# Mutating a minibinder against a DUF86 domain-containing protein

The binder covers a patch of helices and loops on its target, a DUF86 domain-containing protein from Bacteroidales. Histidines and charged side chains share this surface with nonpolar ones. All structures and outcomes here are computed predictions, not laboratory measurements.

Target sequence: MQSISKADILDMLLFVEERIALTIERCSGIVSVNDFLYSPDKVDIFDATCMRLQTIGEAVKNIDNLTHHDLLAGYSDVPWKSIIGLRNIISHEYLSIDPAEIFRIVKIHLPQLHSVILKIKDDVDAGSVQDLL

Starting binder, 70 residues: SMTKFEKFIAFLEDMVAHADDDPELQEDSRRYLERIRSGEISVDQAKYEFLIESGYGKQYPEFLRRLKAQ

Structure prediction before any mutation:
């Protein structure tokens, strides 16, 4: 993969933004770890959340690869290693996933990531980070 | 024109030369240059580790702008 167009990057960032927003919205009724574990009407949300987090991590990894690490490097206060690592949630360690950690990701970290993804989208759209593409 | 490889190496050299206010950044930049030059690590892997895993790169956008202006 050589260079990637601004339009292609914006499409990928929009995808990530939308998956984050959906995950936050679908977990809006989850107010404790027990909701993930013991609420019969909410238990399926945990599995779907893990799958969505893996998709988010993979999409961020793809953006990073296609921009040769330059785009995300411009936002160095974000723990990109941890976010990209989300793509391994359903790997060989699925049975050891800690629901409390998933809860923290969704309620604390995902809203912060959403804000940063929106800022990256705006910066790319405005052309202010063209040197990173 | 410089490749993305060459741009990253130039960035590390700039950090070694000019980041006197951040000795840890200077030393880590020096170590990555040595590892790249010895063939211990590829430039692409070094870029990932330095910029993405470690988050050393807040000056990187401005460095790239300076290079483009040349």
């Amino acid at each position: 993969m050589q260079s990637i167009s601004k339009a292609d990057i914006l499409d990928m960032l929009l995808f990530v933004e939308e998956r984050i927003a959906l995950t936050i919205e679908r977990c809006s009724g989850i107010v404790s770890v027990n909701d993930f574990l013991y609420s019969p009407d909410k238990v399926d949300i945990f599995d779907a959340t893990c799958m969505r987090l893996q998709t988010i991590g993979e999409a961020v990894k793809n953006i990073d690869n296609l921009t040769h690490h330059d785009l995300l490097a411009g936002y160095s206060d974000v723990p990109w290693k941890s976010i990209i690592g989300l793509r391994n949630i359903i790997s060989h360690e699925y049975l050891s996933i800690d629901p409390a950690e998933i809860f923290r990701i969704v309620k604390i970290h995902l809203p912060q990531l959403h804000s940063v993804i929106l800022k990256i989208k705006d910066d790319v759209d405005a052309g202010s980070v063209q040197d990173l593409l | 024109s410089m490749t993305k490889f060459e741009k990253f190496i130039a960035f590390l050299e700039d950090m070694v030369a000019h980041a006197d206010d951040d000795p840890e950044l200077q030393e880590d930049s020096r170590r990555y240059l040595e590892r790249i030059r010895s063939g211990e690590i590829s430039v692409d892997q070094a870029k990932y580790e330095f910029l993405i895993e470690s988050g050393y790169g807040k000056q990187y956008p401005e460095f790239l702008r300076r290079l483009k202006a040349q």

Each candidate mutates the current lead, the best binder so far, and is compared with it.

## K to H at position 4, I to K at position 52

Binder K4, in helix 1, touches target H68 and salt-bridges target D70. Binder I52, in helix 3, nestles among target D64, H69, L72, A73 and W80. Predicted affinity decreases sharply, and no reliable pose emerges. Burying a charge at 52 may be costly, as may weakening the salt bridge.

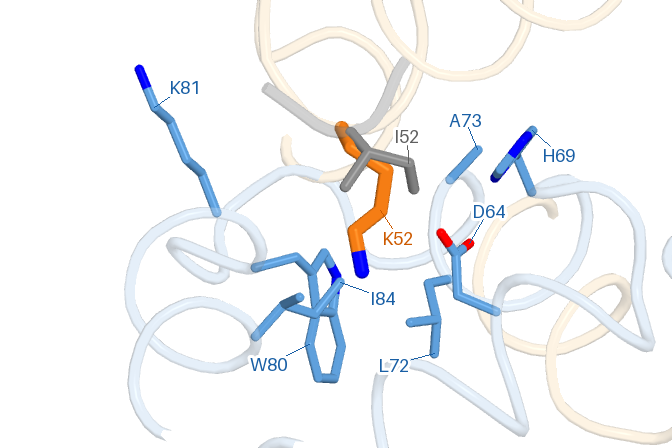
I to K at position 52, overlaid on the earlier pose near target L72, A73 and W80, with the old side chain gray, the new orange and target residues blue. Here and below, any dashes link polar atoms that lie close in one sampled model; a bond that most other predictions lack is treated as absent in the text.

## K to M at position 4, E to D at position 53

Binder K4 pairs with target D70, while binder E53, in helix 3, rests against target K81. The candidate shows a large predicted loss in affinity. Its placement is uncertain, but methionine cannot form a salt bridge, and aspartate has less reach.

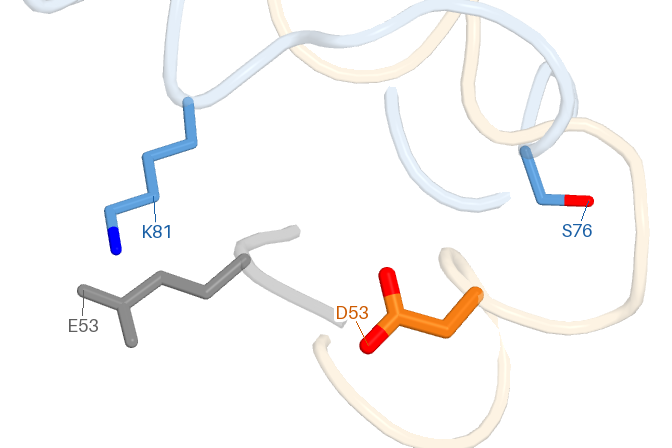
E to D at position 53, overlaid on the earlier pose near target S76 and K81.

## R to E at position 31, S to D at position 42, V to A at position 43

Binder R31 (helix 2), S42 (a loop) and V43 (helix 3) make no lasting target contact. The candidate is predicted to engage the target more strongly and becomes the current lead. The new residues also lack steady contacts, so the interface does not explain the gain. Added negative charge might help, or D42 might cap helix 3.

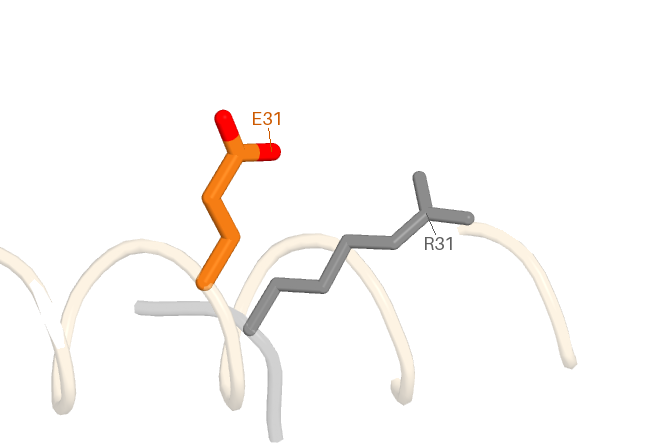
R to E at position 31, with no target residue close enough to draw.

## Y to W at position 48, Y to K at position 60

Binder Y48, in helix 3, lies against target H69; binder Y60, in helix 4, now only grazes target D70 and A73. In the model, this looks like a far worse binder, with no dependable pose. Tryptophan may crowd the histidine, or helix 4 may miss its aromatic ring.

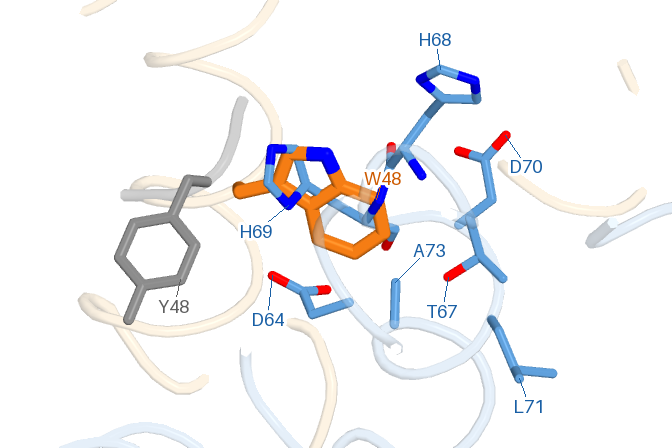
Y to W at position 48, overlaid on the earlier pose near target H68 and H69.

## K to Y at position 47, E to R at position 53, L to H at position 64

Binder K47, in helix 3, hydrogen-bonds to the target's H68 backbone, touches its H69 and salt-bridges its D70. Binder E53 meets target K81, and binder L64 brushes target D131 and L132. I read the prediction as a large loss for binding. No pose is trustworthy, but tyrosine lacks lysine's charge, and arginine could repel target K81.

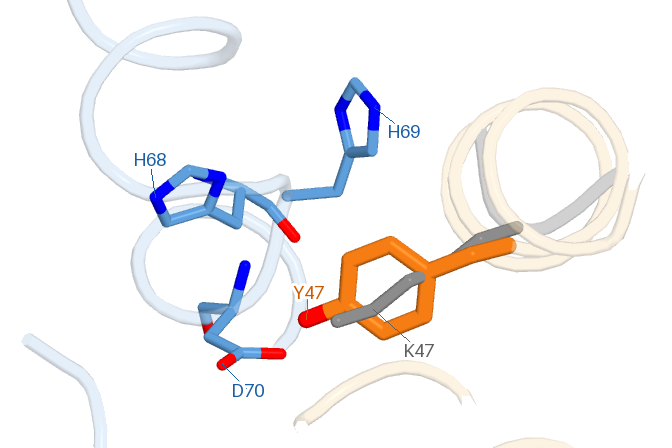
K to Y at position 47, overlaid on the earlier pose near target H68, H69 and D70.

## K to Q at position 4, D to Q at position 44, G to M at position 57

Binder K4 pairs with target D70, binder D44 hydrogen-bonds to target H69, and binder G57 skims target A73 and S76. Computed affinity falls steeply, leaving the pose unresolved. The glutamines may weaken polar contacts, and methionine may not fit where glycine does.

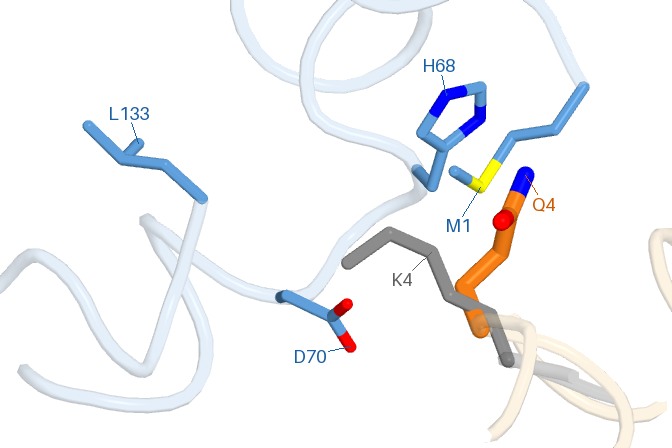
K to Q at position 4, near target H68 and D70.

## K to I at position 4, Y to R at position 48, L to I at position 51

Binder K4 contacts target H68 and D70, binder Y48 meets target H69, and binder L51, in helix 3, covers target A73. A large loss in affinity is predicted. The new residues still touch target H68, H69 and A73, but position 4 loses its salt bridge. That is a plausible cause, though altered packing may contribute.

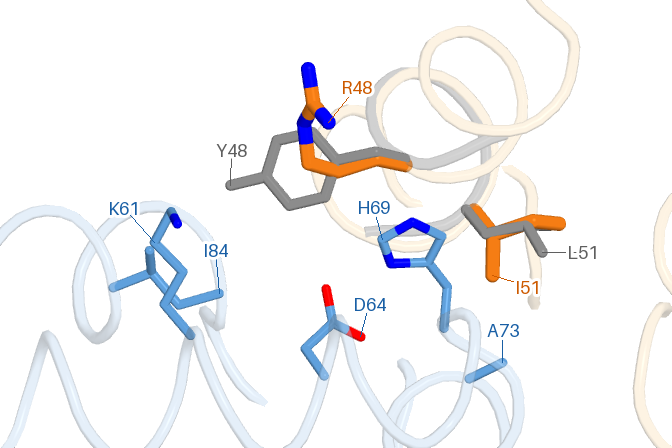
Y to R at position 48 and L to I at position 51, near target H69 and A73.

## I to N at position 52, P to F at position 61

Binder I52 sits in the patch around target L72 and W80; binder P61, in helix 4, just reaches target G74. The candidate is expected to engage far less strongly and cannot be placed reliably. Polar asparagine probably suits that patch poorly, and phenylalanine may be too bulky.

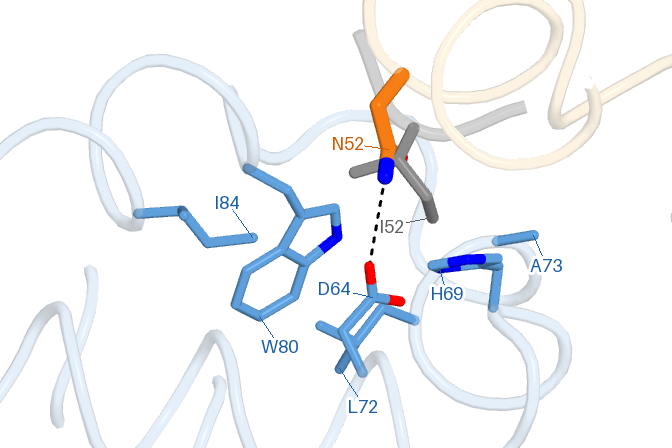
I to N at position 52, near target L72, A73 and W80.

## K to M at position 47, K to S at position 58, Y to K at position 60

Binder K47 grips target H68 through D70. In helix 4, binder K58 grazes target S76 and D77, and binder Y60 grazes target D70 and A73. The modelled candidate looks much worse, and its pose is unsettled. Methionine lacks the ammonium group behind K47's polar bonds, which may explain the drop.

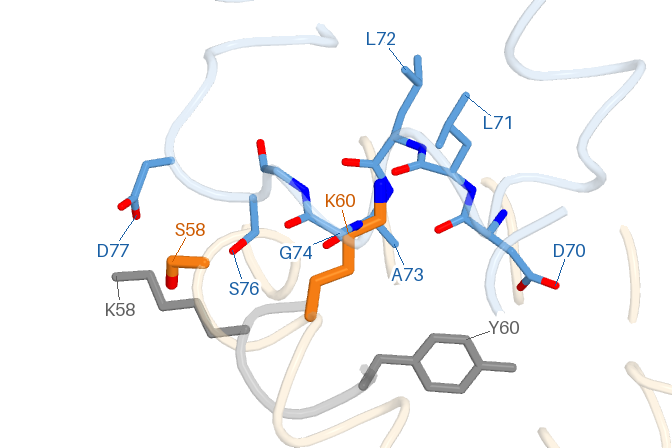
K to S at position 58 and Y to K at position 60, overlaid on the earlier pose near target D70, S76 and D77.

## K to R at position 47, E to R at position 53

Binder K47 salt-bridges target D70, and binder E53 leans on target K81. I take this as a large predicted loss, with no credible pose. Keeping a positive charge at 47 is not enough here: arginine's shape may fit badly, or R53 may repel the target's lysine.

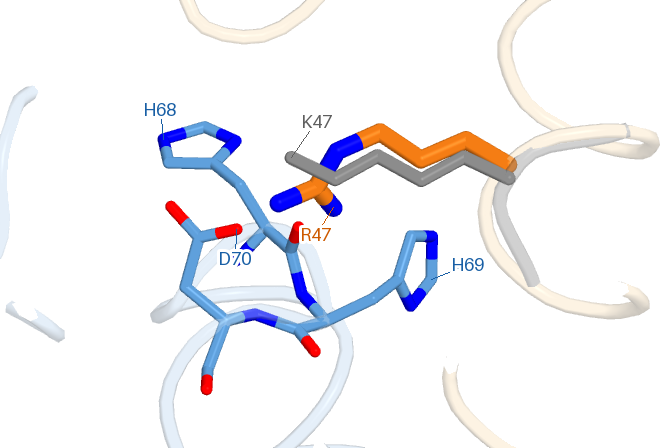
K to R at position 47, overlaid on the earlier pose near target H68, H69 and D70.

## Y to E at position 48, G to I at position 57

Binder Y48 touches target H69, and binder G57 lies at the edge of target A73 and S76. Modelled affinity decreases greatly, and the new contacts are uncertain. Glutamate gives up the ring's packing surface, while branched isoleucine could crowd helix 4.

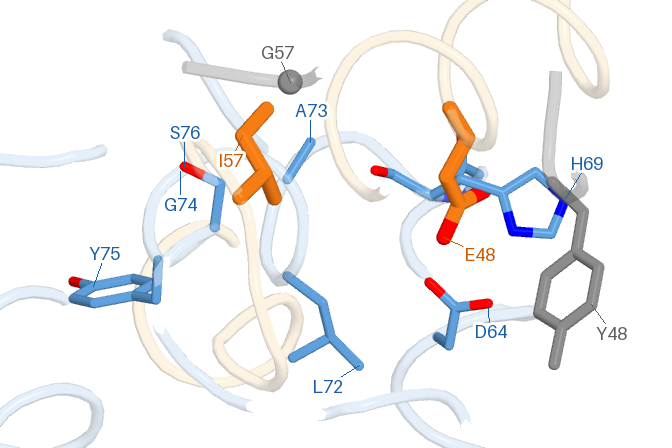
Y to E at position 48 and G to I at position 57, overlaid on the earlier pose near target H69, A73 and S76.

## M to R at position 2, Y to E at position 48, Y to F at position 60

Binder M2, in a loop, has no regular target partner; binder Y48 meets target H69, and binder Y60 brushes target D70 and A73. The candidate shows a large computed loss and no settled pose. Glutamate at 48 is again a suspect, though it is not tested alone.

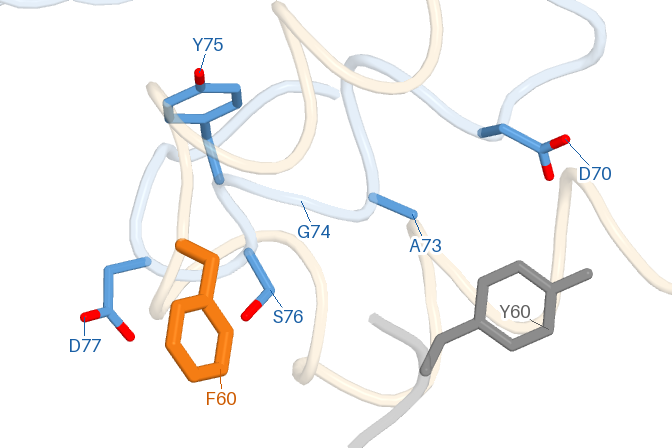
Y to F at position 60, overlaid on the earlier pose near target D70 and A73.

## K to Y at position 47, K to L at position 58, Y to N at position 60

Binder K47 bonds to target H68 and D70, while binder K58 and Y60 touch the target only lightly. Predicted engagement is far weaker, without a clear pose. Losing K47's polar bonds seems a likely contributor.

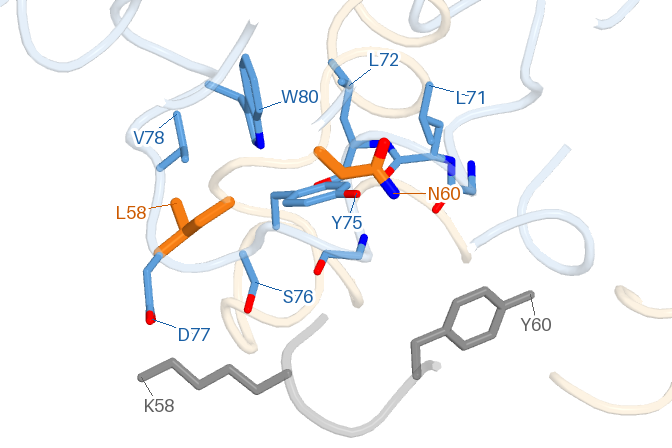
Y to N at position 60 and K to L at position 58, overlaid on the earlier pose near target D70, S76 and D77.

## K to L at position 47, G to H at position 55

Binder K47 holds target H68 through D70, and binder G55, in a loop, skims target S76. By prediction, this looks like a far worse binder, and its placement is doubtful. Leucine cannot pair with aspartate, and the loop may need glycine's flexibility.

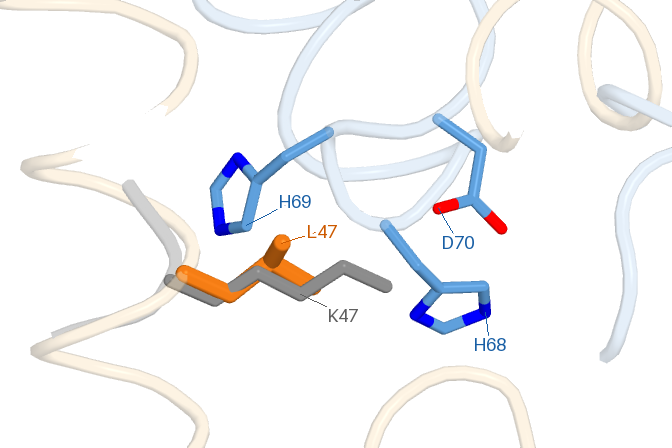
K to L at position 47, overlaid on the earlier pose near target H68, H69 and D70.

## F to Y at position 5, P to M at position 61

Binder F5, in helix 1, has no persistent target contact, and binder P61 only grazes target G74. I see a large predicted gain for binding, and this candidate becomes the current lead. Binder M61 now packs against target A73, G74 and L132, while Y5 still lacks a steady partner. Flexible, nonpolar methionine probably fills space that proline cannot reach, though Y5 could help indirectly.

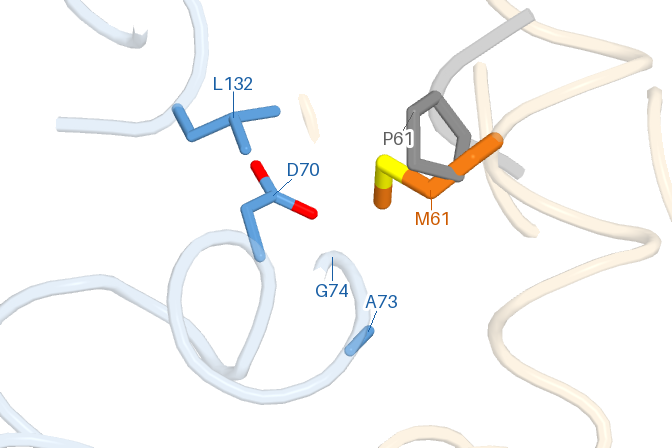
P to M at position 61, near target A73, G74 and L132.

## K to Q at position 47, L to E at position 51, E to F at position 53

Binder K47 pairs with target D70, binder L51 covers target A73, and binder E53 meets target K81. Predicted affinity drops heavily, and no convincing pose remains. A lost salt bridge and a carboxylate facing nonpolar alanine could both hurt.

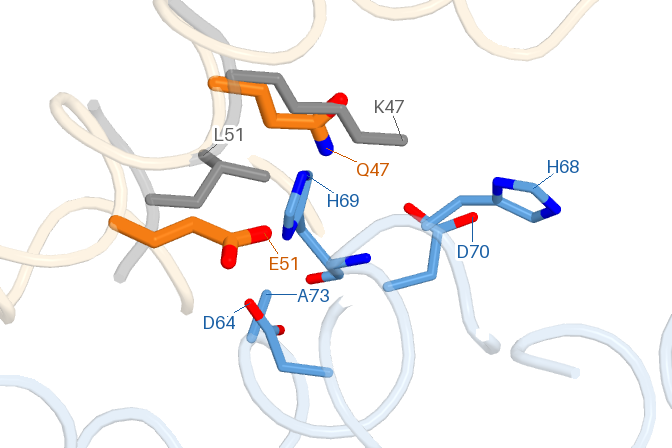
K to Q at position 47 and L to E at position 51, overlaid on the earlier pose near target D70 and A73.

## K to Q at position 4, I to Y at position 52, E to D at position 53

Binder K4 contacts target H68 and D70; binder I52 touches target D64, H69, L72 and A73; binder E53 meets target K81. The candidate shows a large predicted loss in affinity.

Binder Y52 gains a hydrogen bond to target D64 and contact with target W80, but leaves target L72. Binder D53 salt-bridges target K81, while Q4 keeps only target H68. Elsewhere, binder D44 loses its hydrogen bond to target H69, and binder M61 trades target A73 for D70. The new polar bonds apparently cannot repay these losses.

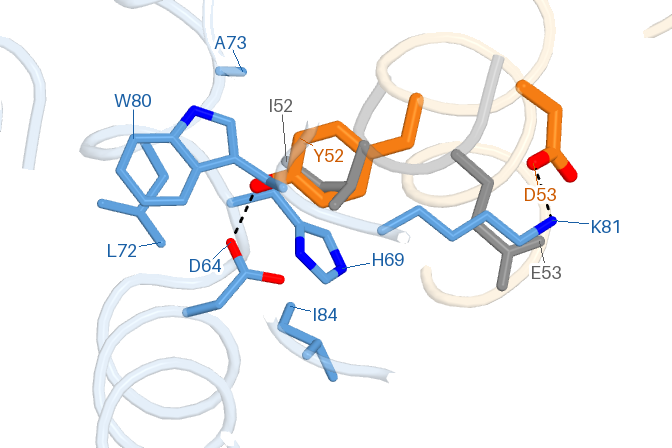
I to Y at position 52 and E to D at position 53, near target D64, W80 and K81.

## The final design

The best design overall carries F to Y at position 5, R to E at position 31, S to D at position 42, V to A at position 43 and P to M at position 61. Its interface is confidently modelled, and it is predicted to bind far better than the starting binder.

Final sequence: SMTKYEKFIAFLEDMVAHADDDPELQEDSREYLERIRSGEIDADQAKYEFLIESGYGKQYMEFLRRLKAQ

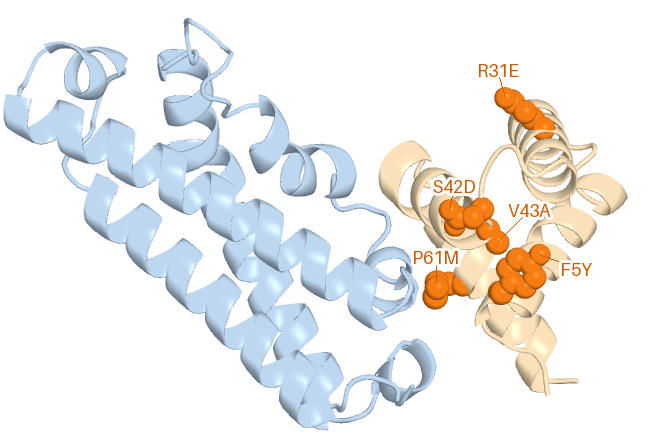
The final complex, with the target pale blue, the binder pale orange and side chains that differ from the start as orange spheres.

## What this target wants from a binder

Every candidate combines mutations, so preferences at single positions are inferences. The predictions favor lysines at binder positions 4 and 47, both reaching target H68 and D70, with binder D44 and Y48 engaging target H69. They favor aliphatic L51 and I52 around target A73, and a flexible nonpolar side chain, methionine, at 61 against target A73, G74 and L132. Binder E53 beside target K81 and binder K68 paired with target D131 complete the interface. A more acidic surface away from the contacts may also help.

The predictions disfavor candidates that replace K4 or K47, put charged or polar residues at 51 or 52, swap Y48 or E53, or enlarge the glycines at 55 and 57. They favor extending nonpolar packing where contact is light, while preserving the bonds to target H68, H69 and D70.